Q: The target is signal peptidase I from Segatella, an enzyme that cuts signal peptides from exported proteins.

Target sequence: MNTSDSKYKAIAVLEQFIREGRPVKFPVKGTSMLPFIVGDRDCVEFYPVEGELKVGDIVMARVEEGYPVVHRIIGIEPVAEAASPASFSADDCRIVLTGDGNLGFKEHCLRKDVIAKAHAVICPDGSRKSLISQKALRNWHRWQRLRPVRRVLLKIIKLYIRLSYKN

Starting minibinder: GLRELERALELFLDALHEAMDMLAHMQRVARAKIRRFTGAGNTRRAEEFRAFLRIAQAAYRGLGREARATARELRAVRRRLN

Co-folded model of the target and the binder:
Amino acid sequence: MNTSDSKYKAIAVLEQFIREGRPVKFPVKGTSMLPFIVGDRDCVEFYPVEGELKVGDIVMARVEEGYPVVHRIIGIEPVAEAASPASFSADDCRIVLTGDGNLGFKEHCLRKDVIAKAHAVICPDGSRKSLISQKALRNWHRWQRLRPVRRVLLKIIKLYIRLSYKN
Amino acid sequence: GLRELERALELFLDALHEAMDMLAHMQRVARAKIRRFTGAGNTRRAEEFRAFLRIAQAAYRGLGREARATARELRAVRRRLN
């Protein structure tokens, strides 16, 4: 028995609650969503996907490589083009994902592989920060504009987090 | 062309200013931490945040130099477009 089994069981429980229409608070790991989600500290409030997904949404999804990620949608593309409109075009949209703290690395999934939509960060003190508000979207657009200097900023941000929150 | 160069310089200048704003915020937080740990007699933690503050200040100044250089180049490109 190892930690991989525990991780997949926890995600399966989340999926079950999401399918039942229940929001789930779930601990997140890593640095891939810095500066907006601090892994190994924060929990994220996940909701069922209601309605259409948009560029800028943060989702839990199984990428084409088969593993789950919590990353941001940066593109939504039709899988099949033009000549053959089909009854499954909505489920066949290809979704392009990236972590906000990643340096250009992209993942892909189909719309049906999106498990849940992230709505908020829950900090250790219990405070809630929206991930879907207009302020959150403006901060994400600012972060996108910082792309030319992101590597330096991420180094400084990671140092600050280490000093402030000590693992 | 010159129009594309103008747009690229505008975007880069905006990125530099946004990064400087973020670093300014981090400096303010670091100064507050230094005051709090110094007041509590925790000199080790105060020293850690002083070291961080120096790094953030150096980054802020470096980006400021780049922003001024970028702004000068942008003005030169705009003069050529007139």
């Amino acid at each position: 028995m190892n930690t991989s089994d525990s991780k997949y069981k926890a995600i399966a429980v989340l999926e079950q609650f999401i399918r039942e229409g229940r929001p789930v608070k779930f601990p997140v790991k890593g640095t891939s969503m810095l500066p907006f989600i601090v892994g190994d500290r924060d929990c994220v409030e996940f909701y069922p996907v209601e309605g259409e997904l948009k560029v800028g949404d943060i989702v839990m999804a199984r990428v084409e490589e088969g593993y789950p990620v919590v990353h941001r949608i940066i593109g939504i593309e039709p899988v099949a083009e033009a000549a053959s409109p089909a009854s499954f075009s909505a489920d066949d949209c290809r979704i392009v994902l990236t972590g906000d703290g990643n340096l250009g690395f992209k993942e892909h999934c189909l719309r049906k592989d999106v498990i849940a939509k992230a709505h908020a960060v829950i900090c250790p003190d219990g405070s809630r920060k929206s991930l879907i508000s207009q302020k959150a979207l403006r901060n994400w657009h600012r972060w996108q504009r910082l792309r030319p200097v992101r590597r330096v900023l991420l180094k400084i941000i990671k140092l600050y987090i280490r000093l402030s929150y000590k693992n | 062309g010159l129009r594309e160069l103008e747009r690229a310089l505008e975007l880069f200048l905006d990125a530099l200013h946004e990064a400087m704003d973020m670093l300014a915020h981090m400096q303010r937080v670091a100064r507050a931490k230094i005051r709090r740990f110094t007041g509590a007699g925790n000199t080790r933690r105060a020293e850690e945040f002083r070291a961080f503050l120096r790094i953030a200040q150096a980054a802020y100044r470096g980006l400021g130099r780049e922003a001024r250089a970028t702004a000068r180049e942008l003005r030169a490109v705009r003069r050529r477009l007139n």

Where does the binder sit?

A: Two of its helices lie against a mostly helical site, with target R142 and R145 at one end, hydrophobic L153, I156, Y160 and L163 along it, and K166 beyond. The binder has 82 residues, so higher numbers always belong to the target. All structures and outcomes here are model predictions, and experiments might disagree.

Q: Taking the best design so far as the parent each time, what does the binder swap F52I do?

A: It ranks far lower. F52, on the second helix, rests against I156, L159, Y160 and L163, and the variant has no reliable bound pose. Smaller, branched isoleucine probably cannot cover that patch as the ring does.

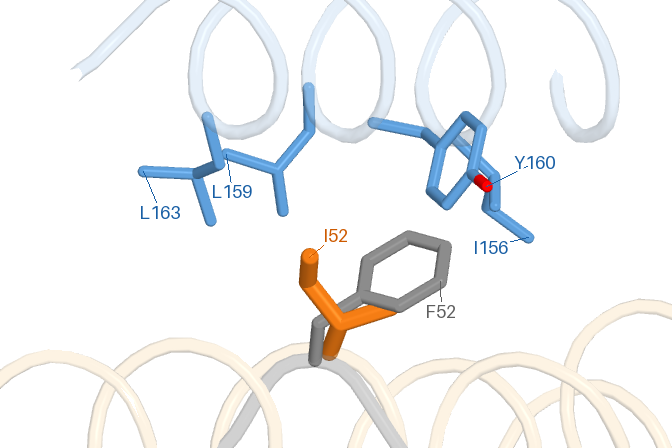
F52I beside target I156, L159, Y160 and L163, with the old side chain gray, the new one orange and target residues blue. In every panel, a dashed line is a polar contact in that particular model; a bond that most other predictions lack is treated as absent in the text.

Q: What about A15Y?

A: Predicted affinity decreases sharply. A15, on the first helix, sits against target P148. The variant cannot be placed with confidence, suggesting that tyrosine is too bulky there.

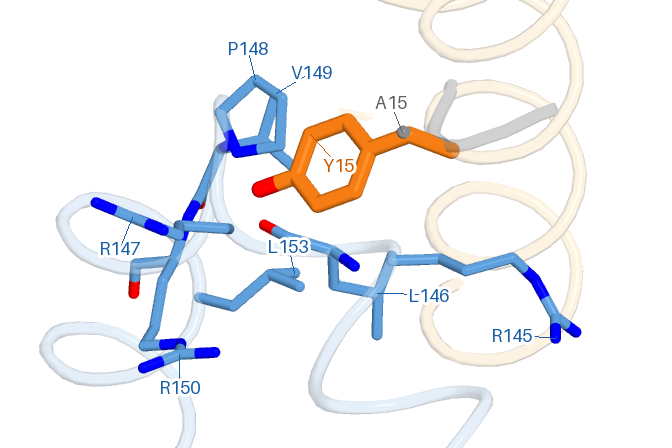
A15Y overlaid on the parent's pose, near target R145, L146 and P148.

Q: And E18D/A19V?

A: The pair ranks far lower. Binder E18 forms salt bridges with R142 and R145, while A19 touches L153. No dependable pose remains. Aspartate may fall short or valine may crowd the interface, but their effects cannot be separated.

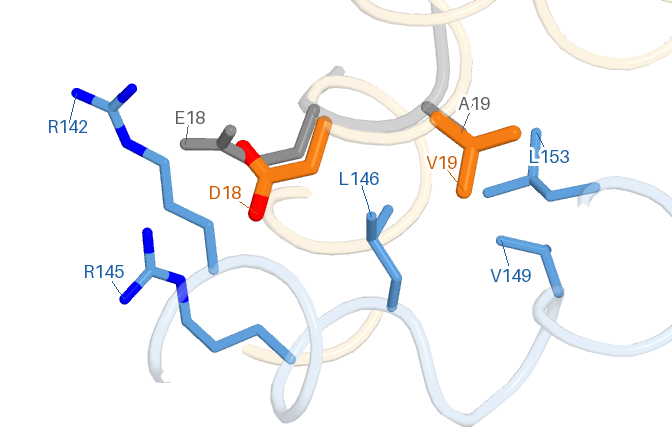
E18D/A19V on the parent's pose, with target R142, R145 and L153.

Q: How does A8R/F49W fare?

A: It ranks higher and becomes the parent. Position 8 has no stable target contact before or after. W49 keeps phenylalanine's contacts with Y160 and L163 and adds S164, while binder R45 gains hydrogen bonds to the backbone of K166 and N167. The larger ring plausibly helps, though neither swap is tested alone.

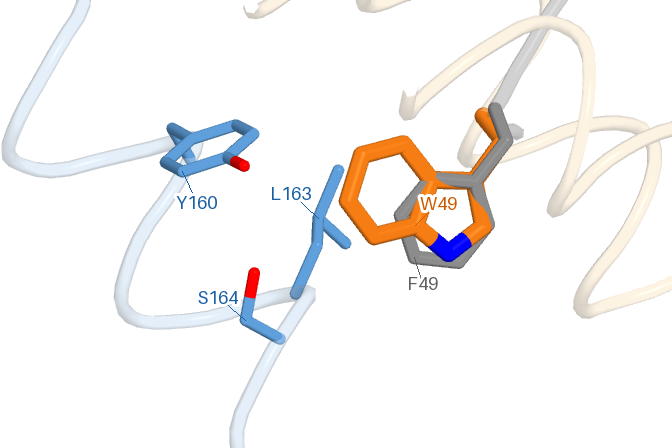
F49W with target Y160, L163 and S164.

Q: What happens with A15Q/E18Q?

A: Predicted affinity decreases. Q15 gains a hydrogen bond to the backbone of R145, but Q18 loses the salt bridges and the packing against R142. Binder F12 also leaves P148, and M22 leaves L153. These losses seem to outweigh the new bond.

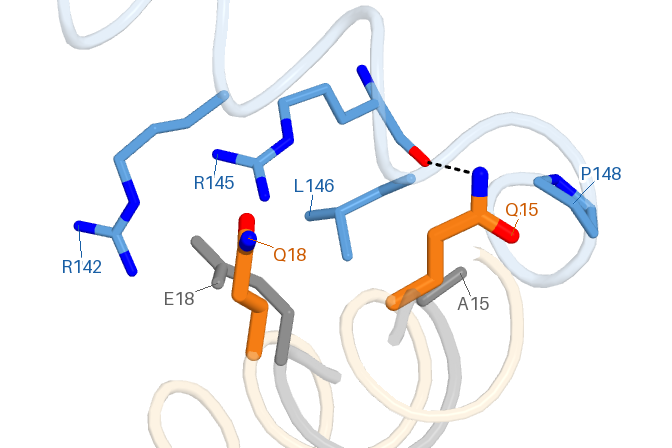
A15Q/E18Q with target R142, R145, L146 and P148.

Q: And F37L?

A: The rank is about the same, so the parent stays. Neither side chain at binder position 37 steadily touches the target. The R45 bond to N167 and the E48 contact with L163 disappear at little apparent cost.

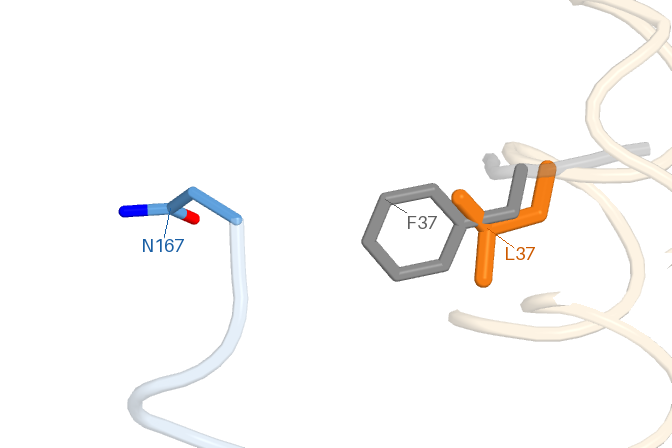
F37L shown with target N167.

Q: What does L23K do?

A: It ranks far lower. Binder L23 nestles against L153 and I156, and with lysine the pose becomes uncertain. Burying a charge against those hydrocarbon side chains is probably costly.

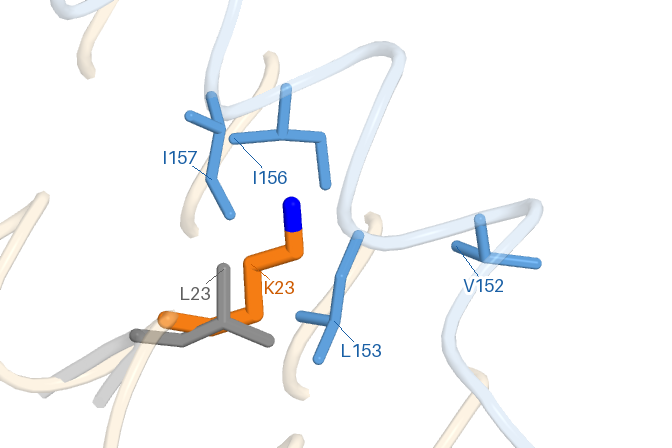
L23K on the parent's pose, near target L153 and I156.

Q: How about L23W/E48Y?

A: There is a large decrease in predicted affinity, with no convincing pose. Tryptophan may overfill leucine's place, while tyrosine removes the charge of E48, which pairs with K166 and lies against L163. Either could be responsible.

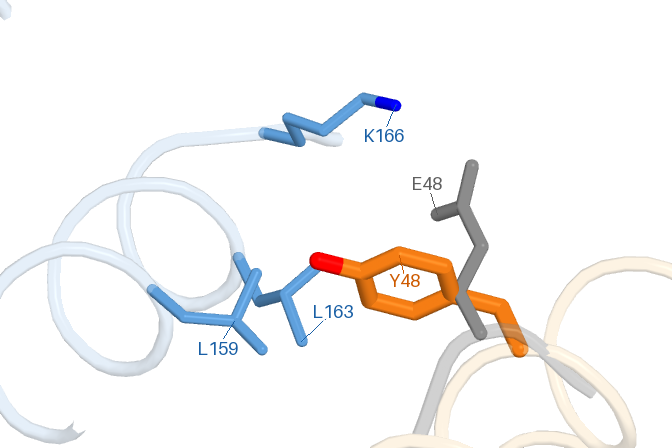
E48Y overlaid on the parent's pose, with target L159, L163 and K166.

Q: And L16A/F52R?

A: This variant ranks far lower and finds no clear placement. Binder L16 only grazes V149, so the likelier cause is charged arginine replacing F52 in its hydrophobic patch.

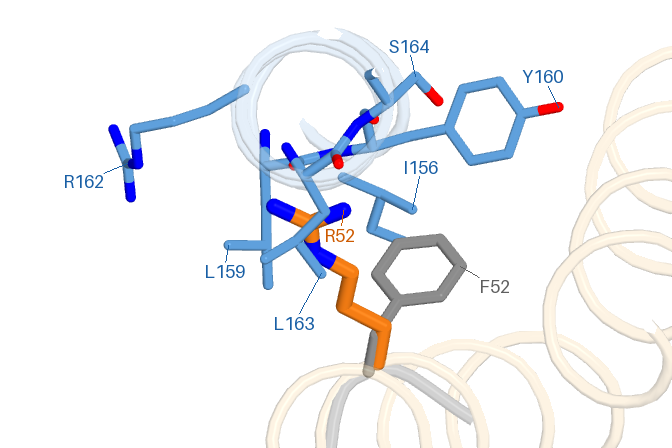
F52R on the parent's pose, among target I156, L159, Y160 and L163.

Q: What comes of L16K/W49Y?

A: Predicted affinity is essentially unchanged, and the parent is kept. K16 merely brushes V149, as leucine does. Y49 retains Y160 and L163 but loses S164, while binder A19 picks up V149 and I55 picks up L159. Another aromatic ring appears acceptable at 49.

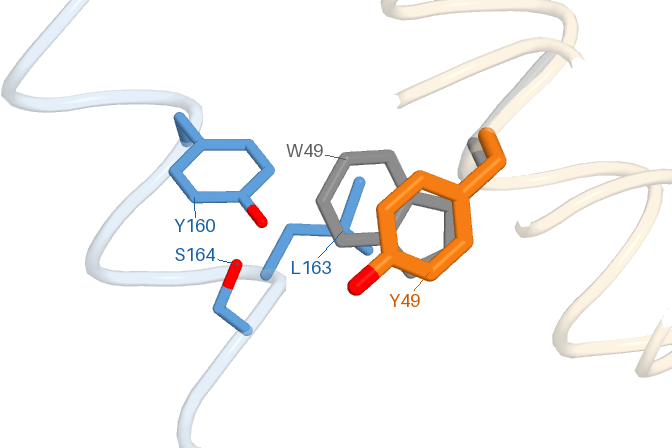
W49Y with target Y160, L163 and S164.

Q: What about L23E/R44P?

A: It ranks far lower, without a trustworthy pose. Glutamate brings charge to where L23 meets L153 and I156. Proline removes a positive charge near K166 but may distort the second helix, so both swaps are suspect.

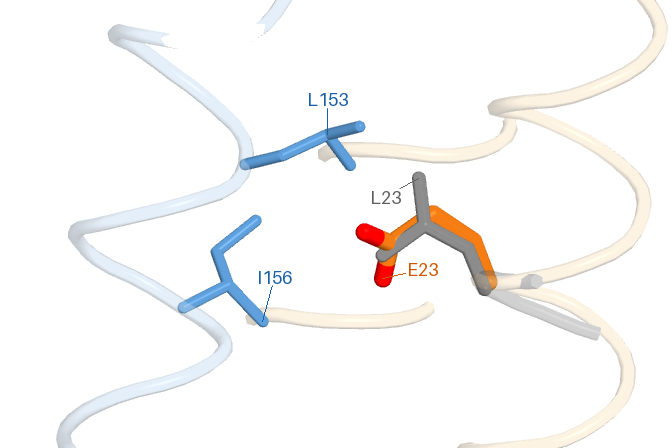
L23E on the parent's pose, beside target L153 and I156.

Q: And R44W/E48I?

A: Predicted affinity decreases. W44 removes the like charge near K166 but finds no lasting contact, and I48 keeps L163 while giving up the K166 salt bridge. The first helix gains some contacts but loses P148 and the bridge from E18 to R145. The lost charge pairs may explain the drop.

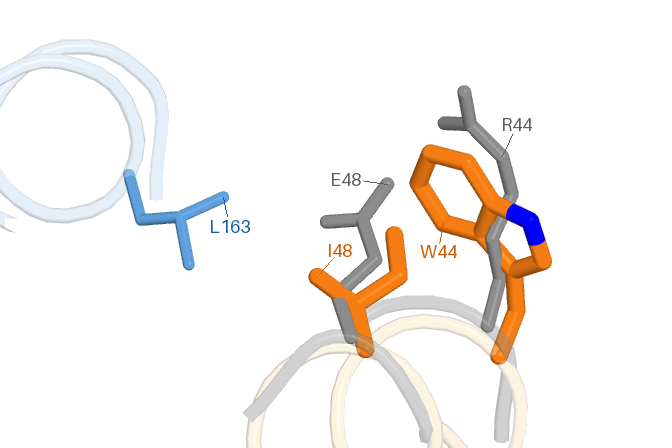
R44W/E48I near target L163, with the parent laid onto the new pose.

Q: How does W49V/A59W do?

A: It ranks far lower, and its placement is unresolved. Valine probably cannot match the reach of W49 across Y160, L163 and S164. Binder A59 only skims I156, and tryptophan may not fit there.

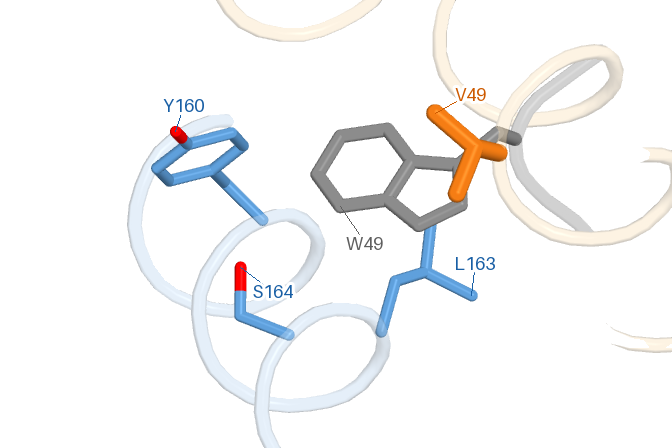
W49V with target Y160, L163 and S164.

Q: What about E66M?

A: Predicted affinity increases greatly, making this the parent. E66, on the second helix, has no consistent target contact, whereas methionine packs against V149 in a target loop. A flexible, nonpolar chain likely suits that valine better than a carboxylate does.

Contacts along the first helix shift too. Binder L11 meets R145, D14 forms a salt bridge with R142, and A15 moves from P148 to R142. E18 loses L146 and its bridge to R145.

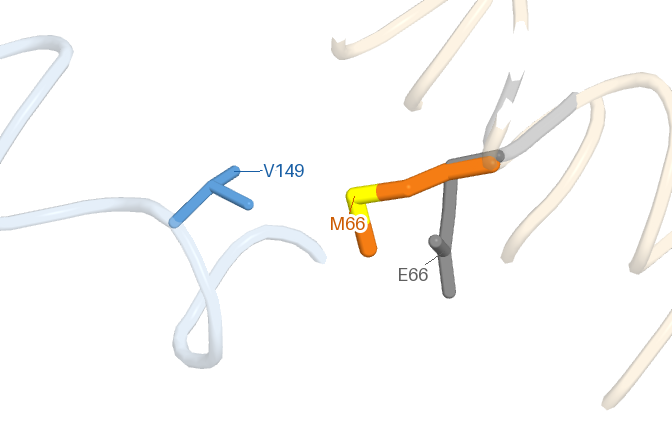
E66M beside target V149, with the parent laid onto the new pose.

Q: And L16I/I55W?

A: That ranks lower. Position 16 hardly touches L146 either way. W55 keeps isoleucine's contact with I156 and adds K155 and L159, while binder F12 loses P148. The contacts do not clearly explain the decrease.

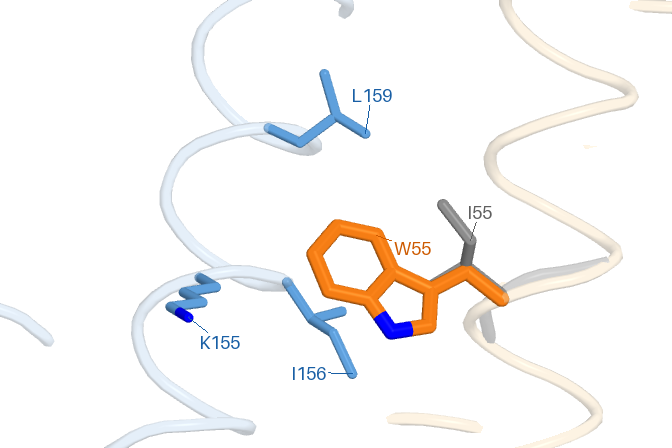
I55W with target K155, I156 and L159.

Q: What does E18W/I55S do?

A: It ranks higher, and both swaps carry forward. In the parent, E18 only leans on R142. W18 spreads across target F36, N139, R142, W143 and L146 and hydrogen-bonds to N139. S55 largely lets go of I156, binder L23 gains L153, and F12 loses P148. Tryptophan's broad ring is the likely contributor, though the pairing leaves that unproven.

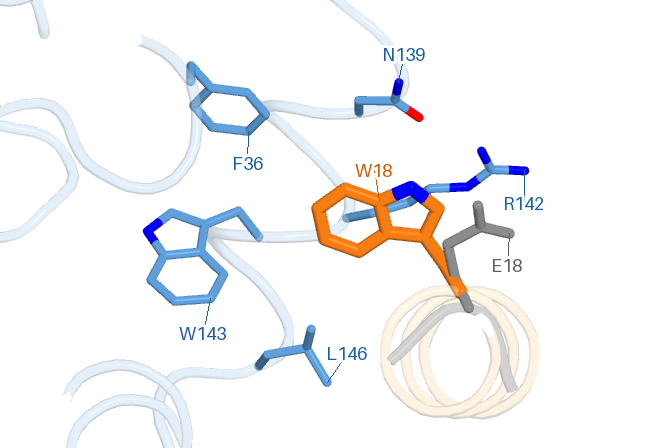
E18W among target F36, N139, R142, W143 and L146.

Q: And R45Q/F52D?

A: Predicted affinity decreases steeply, and no credible pose emerges. Glutamine may forfeit the bonds from R45 to the backbone of L163 and N167. Aspartate puts a short, charged group where F52 covers hydrophobic residues, probably the greater problem given the other swaps there.

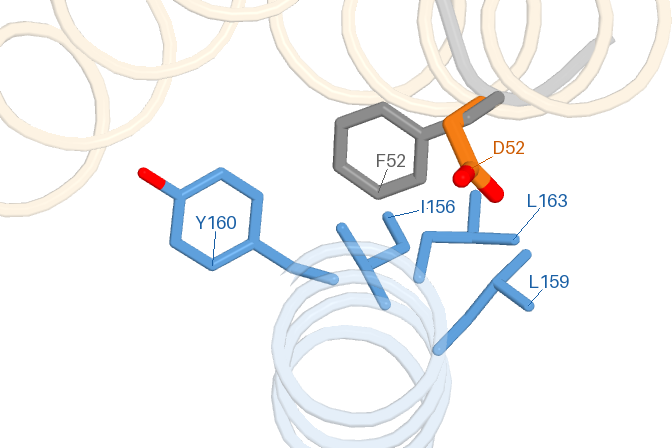
F52D on the parent's pose, with target I156, L159, Y160 and L163.

Q: Which design ranks highest overall?

A: The one carrying A8R/E18W/F49W/I55S/E66M. It ranks far higher than the start, and its interface is predicted with confidence.

Its sequence: GLRELERRLELFLDALHWAMDMLAHMQRVARAKIRRFTGAGNTRRAEEWRAFLRSAQAAYRGLGRMARATARELRAVRRRLN

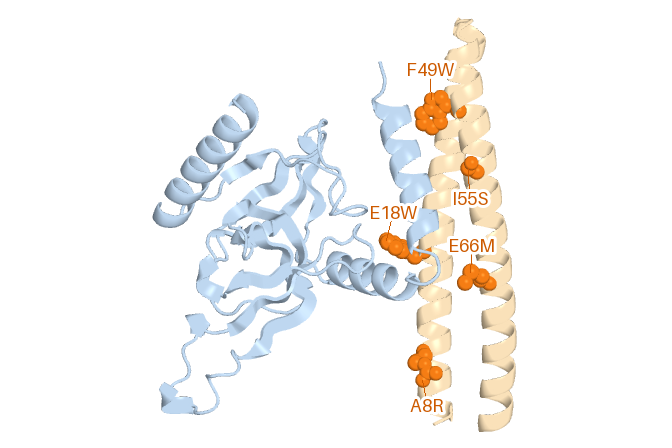
The whole final complex, with the target pale blue, the binder pale orange and side chains that differ from the start as orange spheres.

Q: What does this target want from a binder?

A: The predictions favor a hydrophobic face with well-placed aromatic rings. That means phenylalanine at binder position 52 against I156, L159, Y160 and L163, an aromatic at 49, and probably tryptophan at 18 beside W143. Nonpolar M22, L23, M26 and V29 line the target helix, and methionine at 66, against V149, is the one gain traced to a single swap. At the edges, acidic D14 and E48 pair with R142 and K166, while R45 bonds to the target backbone.

They disfavor charge at 23 or 52, a smaller branched residue at 52, and a bulky ring at 15. Paired swaps also caution against valine at 49, proline at 44, and tryptophan at 23, 55 or 59, so a larger side chain is no guarantee of higher predicted affinity.